The target is the bacterial RsbT co-antagonist protein RsbRD N-terminal domain-containing protein.

Target sequence: MLPSLKLLDLMANNADTIARQWVKDVARNPKTPYYHNLNEDKIIPQAVEFYKQLSRVYTDKDPFTSIQKFMGKFAEALFNDGIPLHEALYAIVLMRRHIWLYAEFQAIFVTVVEQLQAMDALTRTILMFDYISYSLTEKYVMLMSSGTKKK

Starting binder sequence: NKELKLAELIFKQLKKFAKQASSKDDKFLYVMLMGKVLKNYKKIAGKSKIYKKMKKELKKAEKKYLND

Co-folded model of the target and the binder:
Amino acid sequence: MLPSLKLLDLMANNADTIARQWVKDVARNPKTPYYHNLNEDKIIPQAVEFYKQLSRVYTDKDPFTSIQKFMGKFAEALFNDGIPLHEALYAIVLMRRHIWLYAEFQAIFVTVVEQLQAMDALTRTILMFDYISYSLTEKYVMLMSSGTKKK
Amino acid sequence: NKELKLAELIFKQLKKFAKQASSKDDKFLYVMLMGKVLKNYKKIAGKSKIYKKMKKELKKAEKKYLND
Repeated sequence: MLPSLKLLDLMANNADTIARQWVKDVARNPKTPYYHNLNEDKIIPQAVEFYKQLSRVYTDKDPFTSIQKFMGKFAEALFNDGIPLHEALYAIVLMRRHIWLYAEFQAIFVTVVEQLQAMDALTRTILMFDYISYSLTEKYVMLMSSGTKKK
Repeated sequence: NKELKLAELIFKQLKKFAKQASSKDDKFLYVMLMGKVLKNYKKIAGKSKIYKKMKKELKKAEKKYLND
């Protein structure tokens, strides 16, 4: 059994639960104060969609193009909500963390072989989230440049 | 036998990944998995000499990444 299938299934089947746990975190996290003012009913569906899209692209041979596409829409929504870039980046870090907190809670990596597979899956998600962060930053820069503010 | 050696290898590699990781959150995730590996190792090997050494290494890593 491939380790990526367990993590993929976890995200796909539990996106709502993971997203709601993430929303509770950003709603009170001292490093994401701009999230405290957002309507949770609006950001839960955005986070659910994020986890579902991430699960869809997780096994792609070249995830960069797929990530860039779905991150364009996700980043634009955050930008329009007034989330500053550094908080959006930290929120992305938290989205990754909540996947692994939920995986620990569900005990899906128990045996030694599964733990070897978990180590590979963790490294892959770190790489994917590096690209997510890059794509988010790239989109924010484009949106800031296309506005009325010039630097 | 083989299972214990694999678990020891995984723990060592996770420690290396945690050291090399550039961010505290990456280090945190590797250390969390180290903890899970050690917990399963204890189930198989008990509180052996190697287990106790790995536990000390884990506690050092936890302290290091809990402090800024």

All structures and effects described here come from computation and scoring of the modelled interface, and none has been measured in an experiment.

The first round puts valine in place of Tyr30, in the binder's second helix, and the variant scores far below the starting design. Tyr30 lies against the target's Leu122 and Ile126 and forms a hydrogen bond with its Thr123. With valine, no reliable bound arrangement is predicted. A short, branched side chain probably cannot span that surface, and it has no hydroxyl to offer the threonine.

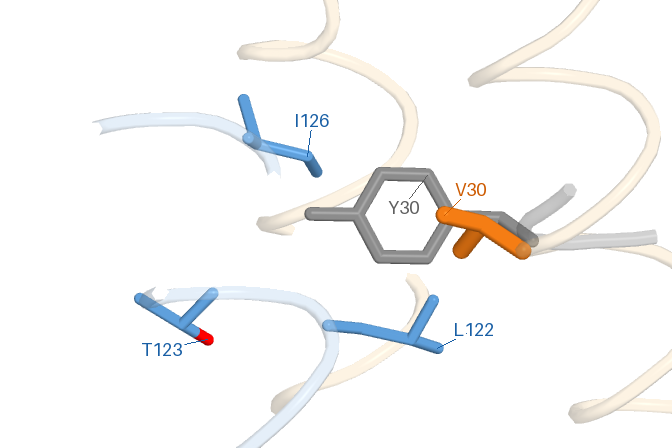
Valine (orange) in place of binder Tyr30 (gray), with target Leu122, Thr123 and Ile126 in blue. In every panel, a dashed line is a polar contact in that particular model; the text goes by what most predictions agree on, which may be fewer bonds.

Round two tries methionine in place of Leu29 and glutamine in place of Val37, both in the second helix. It scores far below the running best, still the starting design. Binder Leu29 sits among the target's Arg96, Trp100 and Leu122, while Val37 touches target Gln115. The variant cannot be placed with confidence. Compact nonpolar side chains may suit these sites better than longer, flexible ones, though either substitution could be responsible.

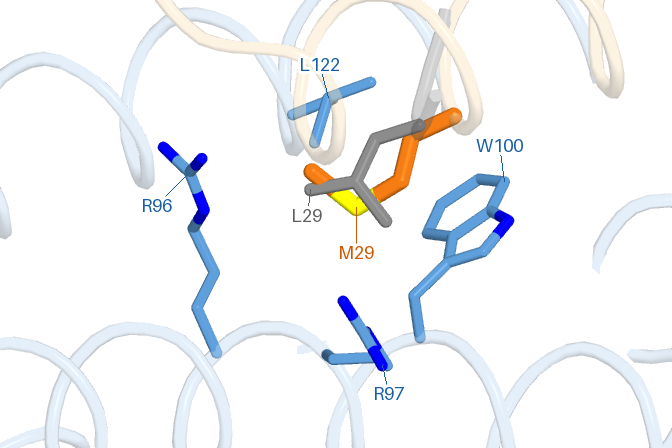
Methionine in place of binder Leu29, with target Arg96, Arg97, Trp100 and Leu122.

With serine in place of Ile10, in the binder's first helix, round three also scores far below the running best. Isoleucine covers the target's Val112 and Leu116, and the serine variant has no dependable modelled complex. A small polar residue likely leaves this hydrophobic patch without a partner.

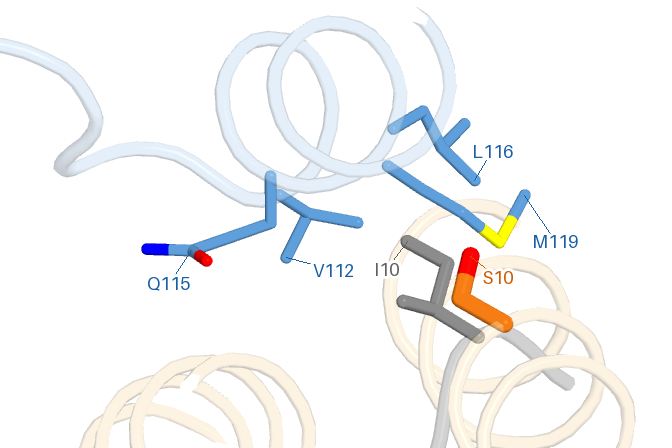
Serine in place of binder Ile10, beside target Val112, Gln115, Leu116 and Met119.

Round four combines isoleucine in place of Leu14, in the first helix, with valine in place of Asp26, in the second. It scores about level with the running best and is not kept. Ile14 meets target Met119 as leucine does. Val26 still touches target Ile126 but cannot form the aspartate's salt bridge to target Arg96, which pairs with binder Asp25 instead. Binder Lys36 also loses contact with target Phe109. The bridge from position 26 appears dispensable, perhaps because its neighbor can supply one.

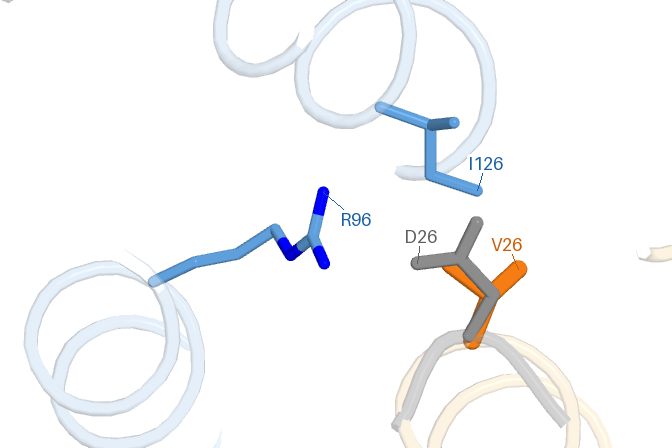
Valine in place of binder Asp26, near target Arg96 and Ile126.

Serine in place of Asp26 is the only substitution in round five, which scores above the running best and replaces it. The contacts shift as they do with valine: Ser26 stays against target Ile126, binder Asp25 takes over the salt bridge to target Arg96, and binder Lys36 leaves target Phe109. Removing one of two adjacent negative charges may ease repulsion while leaving the arginine paired.

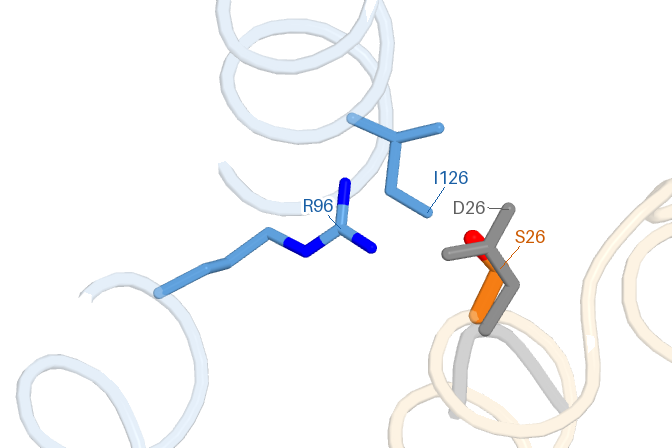
Serine in place of binder Asp26, near target Arg96 and Ile126.

Round six places valine in place of Ala7, in the first helix, and phenylalanine in place of Tyr30. The pair scores far below the running best. Val7 keeps the contact with target Val112, and Phe30 rests on target Leu122, Thr123 and Ile126 without the hydrogen bond. New contacts do not compensate: binder Phe17 reaches Thr123, and binder Asn40 touches and hydrogen-bonds to target Gln115. The missing hydroxyl is a plausible cause, as is extra bulk at position 7.

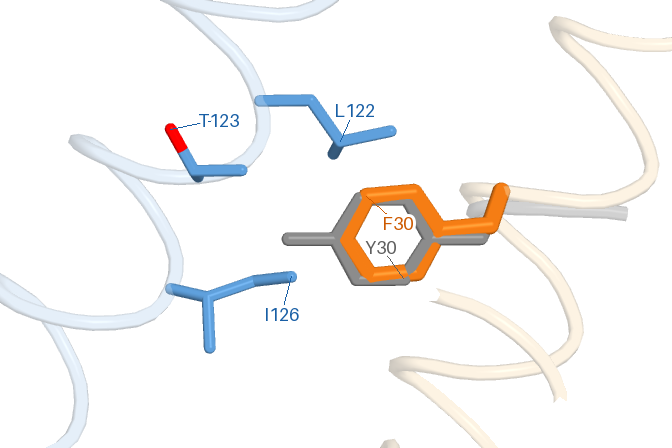
Phenylalanine in place of binder Tyr30, with target Leu122, Thr123 and Ile126.

In round seven, valine in place of Ala7 comes with valine in place of Phe28, in the second helix, and the design scores far below the running best. Beforehand, Ala7 touches target Val112, and Phe28 lies by target Arg97. Afterwards, the binder's placement is uncertain. Valine at position 7 is common to this round and the previous one, which suggests that its branching suits the helix or the space poorly, but it is never tested alone.

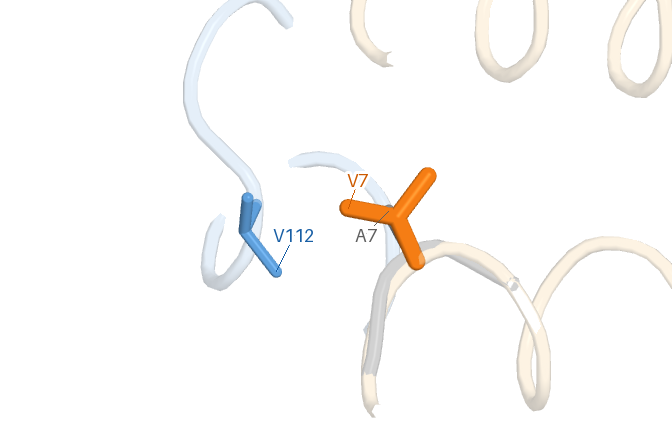
Valine in place of binder Ala7, next to target Val112.

Valine in place of Leu6, in the first helix, and tyrosine in place of Asp25, in the second, make up round eight. The result scores far below the running best. Leu6 leans on target Val112, while Asp25 touches target Val93 and forms salt bridges with target Arg96 and Arg97. No convincing complex emerges for the variant. Neutral tyrosine cannot replace those charge pairs, which is a likely cost, although shortening Leu6 may contribute.

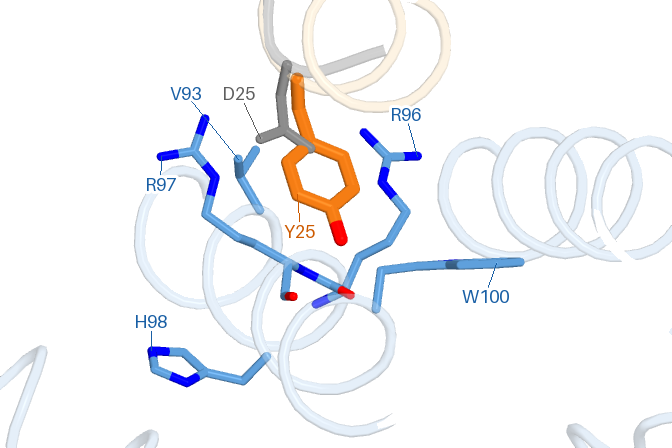
Tyrosine in place of binder Asp25, overlaid on the earlier design's pose, with target Val93, Arg96, Arg97, His98 and Trp100.

Round nine puts histidine in place of Phe17, in the first helix. It scores about the same as the running best, so phenylalanine stays. Both rings lie against target Met119, suggesting that this contact tolerates a smaller, more polar ring.

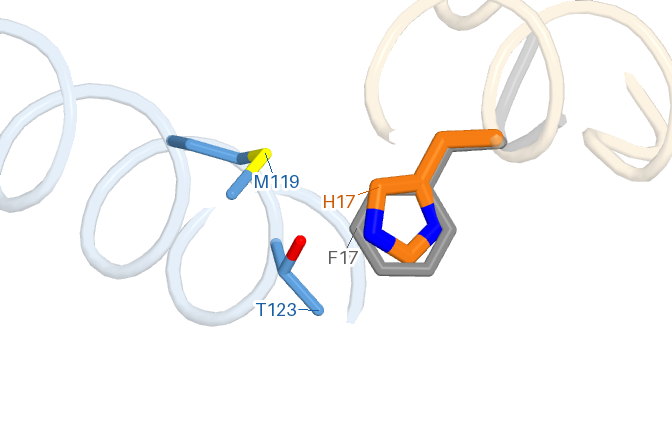
Histidine in place of binder Phe17, with target Met119 and Thr123.

Round ten has aspartate in place of Ser26 and aspartate in place of Lys47, in a binder loop, and scores below the running best. Asp26 regains the salt bridge to target Arg96 and still touches target Ile126, but it also sits close to the target's Asp130. Repulsion between the two acids could explain why serine does better here. Position 47 has no steady target contact with either residue, though an indirect effect cannot be excluded.

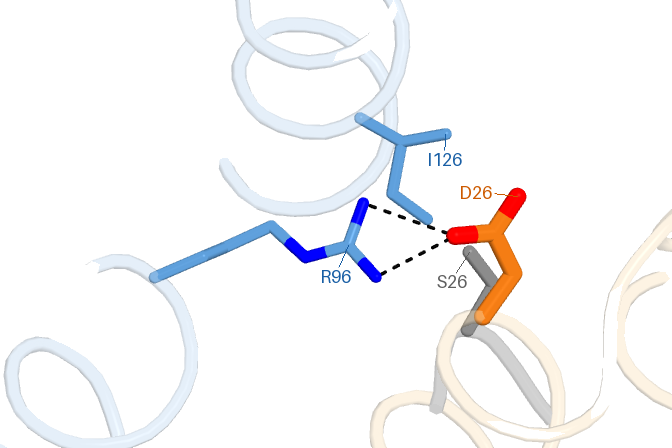
Aspartate in place of binder Ser26, near target Arg96 and Ile126.

With phenylalanine in place of Glu3, near the start of the first helix, round eleven scores far below the running best. Glu3 rests against target Val112, and the variant yields no trustworthy bound structure. A hydrophobic neighbor evidently does not guarantee that an aromatic ring will help. The ring may be too bulky, or glutamate may be useful because negative charge tends to stabilize the beginning of a helix.

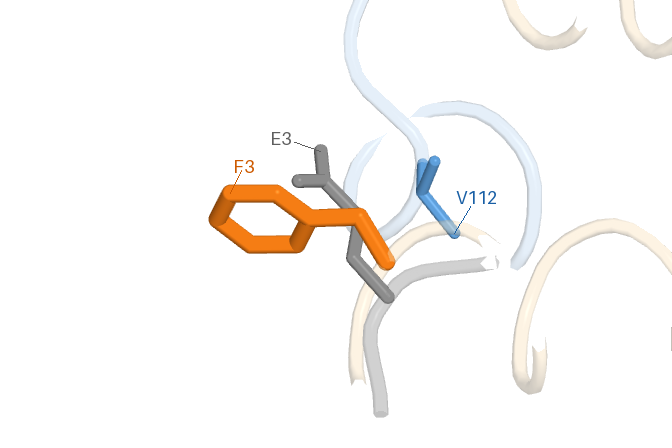
Phenylalanine in place of binder Glu3, overlaid on the earlier design's pose, with target Val112.

Round twelve introduces arginine in place of Met32, in the second helix, and glutamate in place of Lys47, in the loop. This design scores above the running best, and both substitutions are carried forward. Met32 only grazes the target's Leu101 and Glu104, whereas Arg32 lies along Glu104 and forms a salt bridge with it. Glu47 makes no lasting target contact. The new charge pair is the likelier source of the gain, although the two changes are not separated.

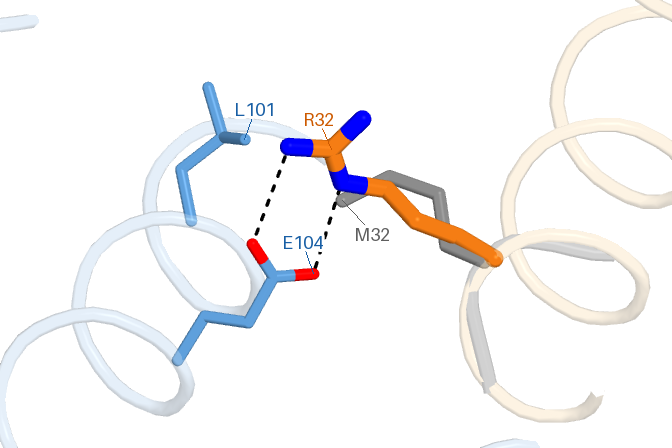
Arginine in place of binder Met32, with target Leu101 and Glu104.

Lysine in place of Gln13, in the first helix, and isoleucine in place of Val31, in the second, follow in round thirteen. The variant scores above the running best and succeeds it. Lys13 touches target Met119 as glutamine does, position 31 has no consistent target contact before or after, and binder Ile10 loses a contact with Met119. These contacts do not explain the gain, and neither substitution can be credited alone.

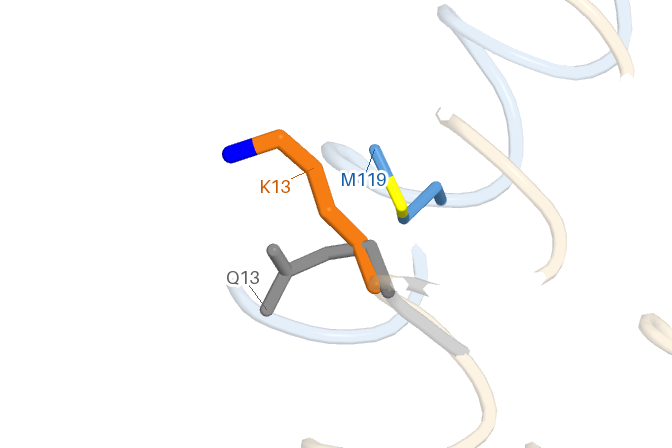
Lysine in place of binder Gln13, next to target Met119.

Round fourteen puts arginine in place of Leu14 and aspartate in place of Phe17, and it scores far below the running best. Both original residues press on target Met119 from the first helix, and the variant has no well-defined position on the target. Since isoleucine at 14 and histidine at 17 are tolerated, the probable difficulty is bringing charged groups against the nonpolar methionine at these two sites.

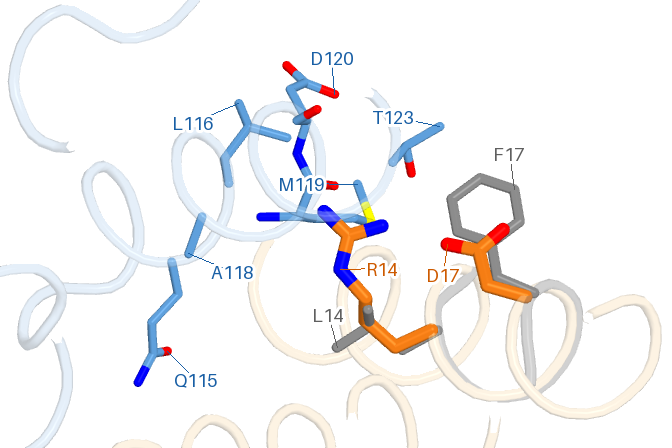
Arginine in place of binder Leu14 and aspartate in place of Phe17, overlaid on the earlier design's pose, with target Gln115, Leu116, Ala118, Met119, Asp120 and Thr123.

In round fifteen, aspartate in place of Lys19, in the first helix, accompanies tryptophan in place of Phe28. The design scores on a par with the running best, and neither is retained. Position 19 has no stable contact with the target in either form. Trp28 settles against target Arg97, which Phe28 now only brushes, but the fuller contact brings no evident benefit in this pairing.

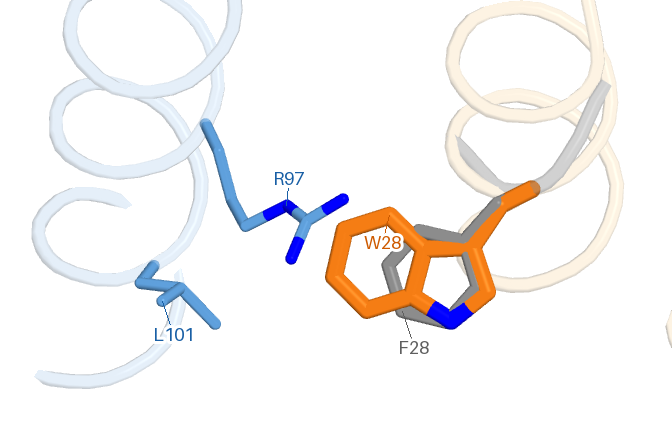
Tryptophan in place of binder Phe28, with target Arg97 and Leu101.

Round sixteen, with proline in place of Asp25 and glutamate in place of Leu29, scores far below the running best. No reliable complex is predicted. Proline removes the charge that pairs with target Arg96 and Arg97 and restricts the backbone of the second helix. Glutamate puts a charge where leucine meets target Trp100 and Leu122. Either change could plausibly disrupt this end of the interface.

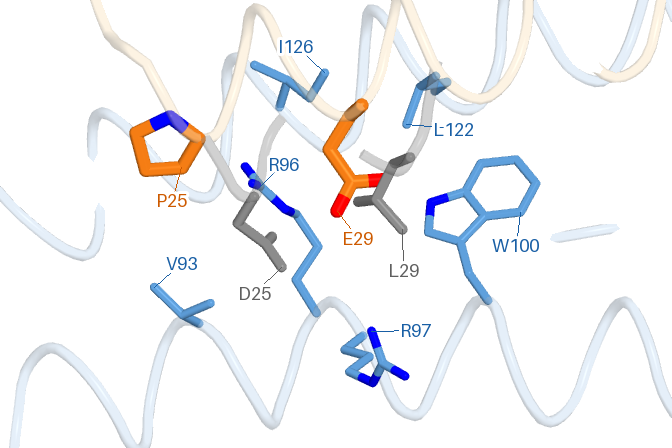
Glutamate in place of binder Leu29 and proline in place of Asp25, with target Val93, Arg96, Arg97, Trp100, Leu122 and Ile126.

Histidine in place of Phe17 returns in round seventeen, alongside threonine in place of Glu57, in the third helix. The variant scores roughly even with the running best, which stands. His17 again preserves the contact with target Met119, and neither residue at position 57 engages the target steadily. This agrees with the tolerance for histidine seen in round nine.

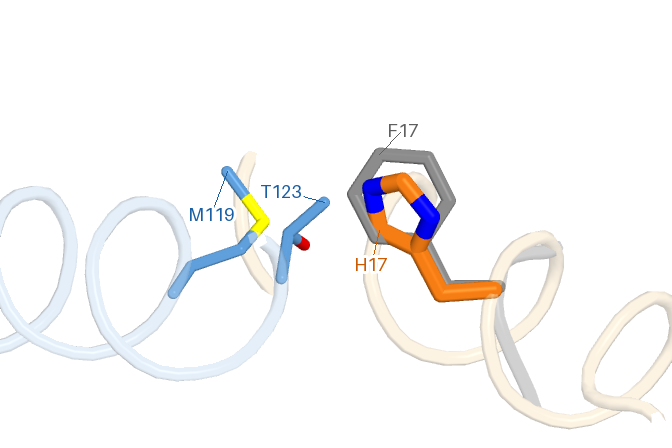
Histidine in place of binder Phe17, beside target Met119 and Thr123.

Round eighteen pairs leucine in place of Phe17 with tryptophan in place of Tyr30, and scores far below the running best. Leu17 still meets target Met119. Trp30 spreads across target Met119, Leu122, Thr123 and Ile126 but makes no hydrogen bond to Thr123. Meanwhile, binder Ser26 leaves Ile126, and binder Lys36 loses its salt bridge to target Glu104. The larger ring may shift the second helix, though Leu17 could share the blame. Every replacement tried for Tyr30 lacks its hydroxyl and accompanies a large drop.

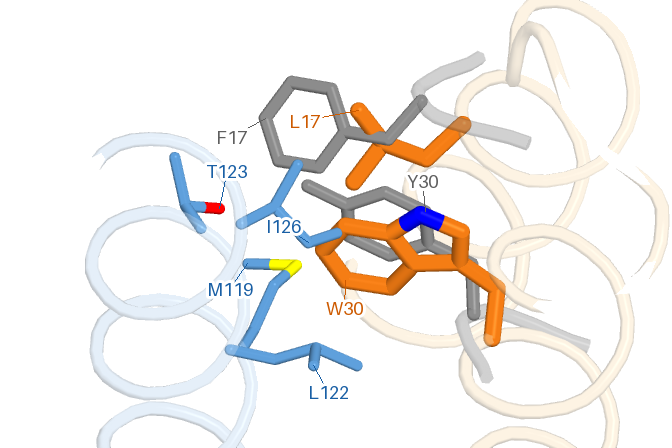
Tryptophan in place of binder Tyr30 and leucine in place of Phe17, with target Met119, Leu122, Thr123 and Ile126.

Round nineteen tries tyrosine in place of Glu3 and serine in place of Val37. It scores far below the running best. Tyr3 only skims target Val112 and Val113, and Ser37 hardly reaches target Gln115. Binder Lys36 loses its backbone hydrogen bond with Gln115, and binder Leu33 trades target Met119 for Leu122. Binder Ile10 gains a contact with Gln115, and binder Asn40 a hydrogen bond to the backbone of target Val110. The binder seems to settle differently as both substituted positions loosen their hold.

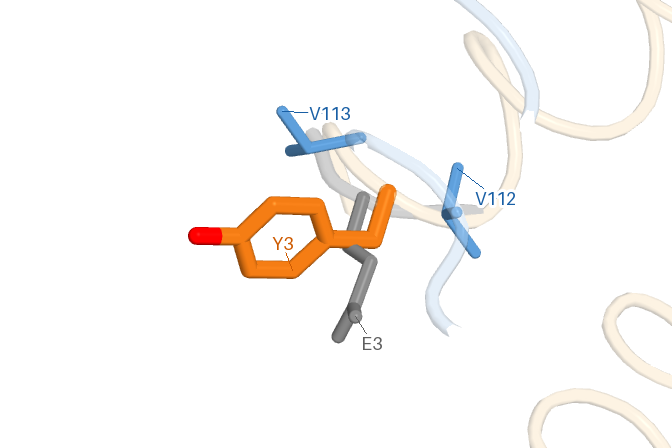
Tyrosine in place of binder Glu3, with target Val112 and Val113.

The best design overall is the one from round thirteen, which scores far above the start and has a confidently predicted interface. It carries lysine in place of Gln13, serine in place of Asp26, isoleucine in place of Val31, arginine in place of Met32 and glutamate in place of Lys47.

Final binder sequence: NKELKLAELIFKKLKKFAKQASSKDSKFLYIRLMGKVLKNYKKIAGESKIYKKMKKELKKAEKKYLND

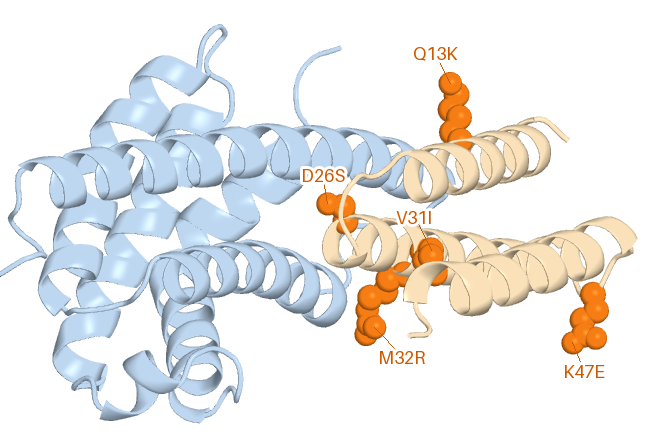
The whole final complex, with the target in pale blue, the binder in pale orange and the side chains that differ from the start as orange spheres.

The predictions favor a binder whose first helix presents a largely nonpolar face to the target's Val112, Leu116 and Met119. Binder Ile10 has the clearest support there, with Leu6, a small Ala7, an aliphatic residue at 14 and phenylalanine or histidine at 17 completing the face. Glu3 and Lys13 flank it. On the second helix, the favored residues are Tyr30, for its ring and its hydrogen bond to target Thr123, and the nonpolar Leu29 and Val37. Binder Leu33 contacts target Ala118 and Met119 but is never varied.

Around that core, the predictions favor matched charges: binder Asp25 facing target Arg96 and Arg97, a small neutral serine at 26 near target Asp130, and binder Arg32 and Lys36 facing target Glu104. They disfavor aromatic residues at binder position 3, a small polar residue at 10, an acid at 26 and every tested replacement for Tyr30. On the weaker evidence of paired substitutions, they also disfavor charges at 14, 17 or 29, valine at 6 or 7, polar residues at 37 and loss of the acid at 25.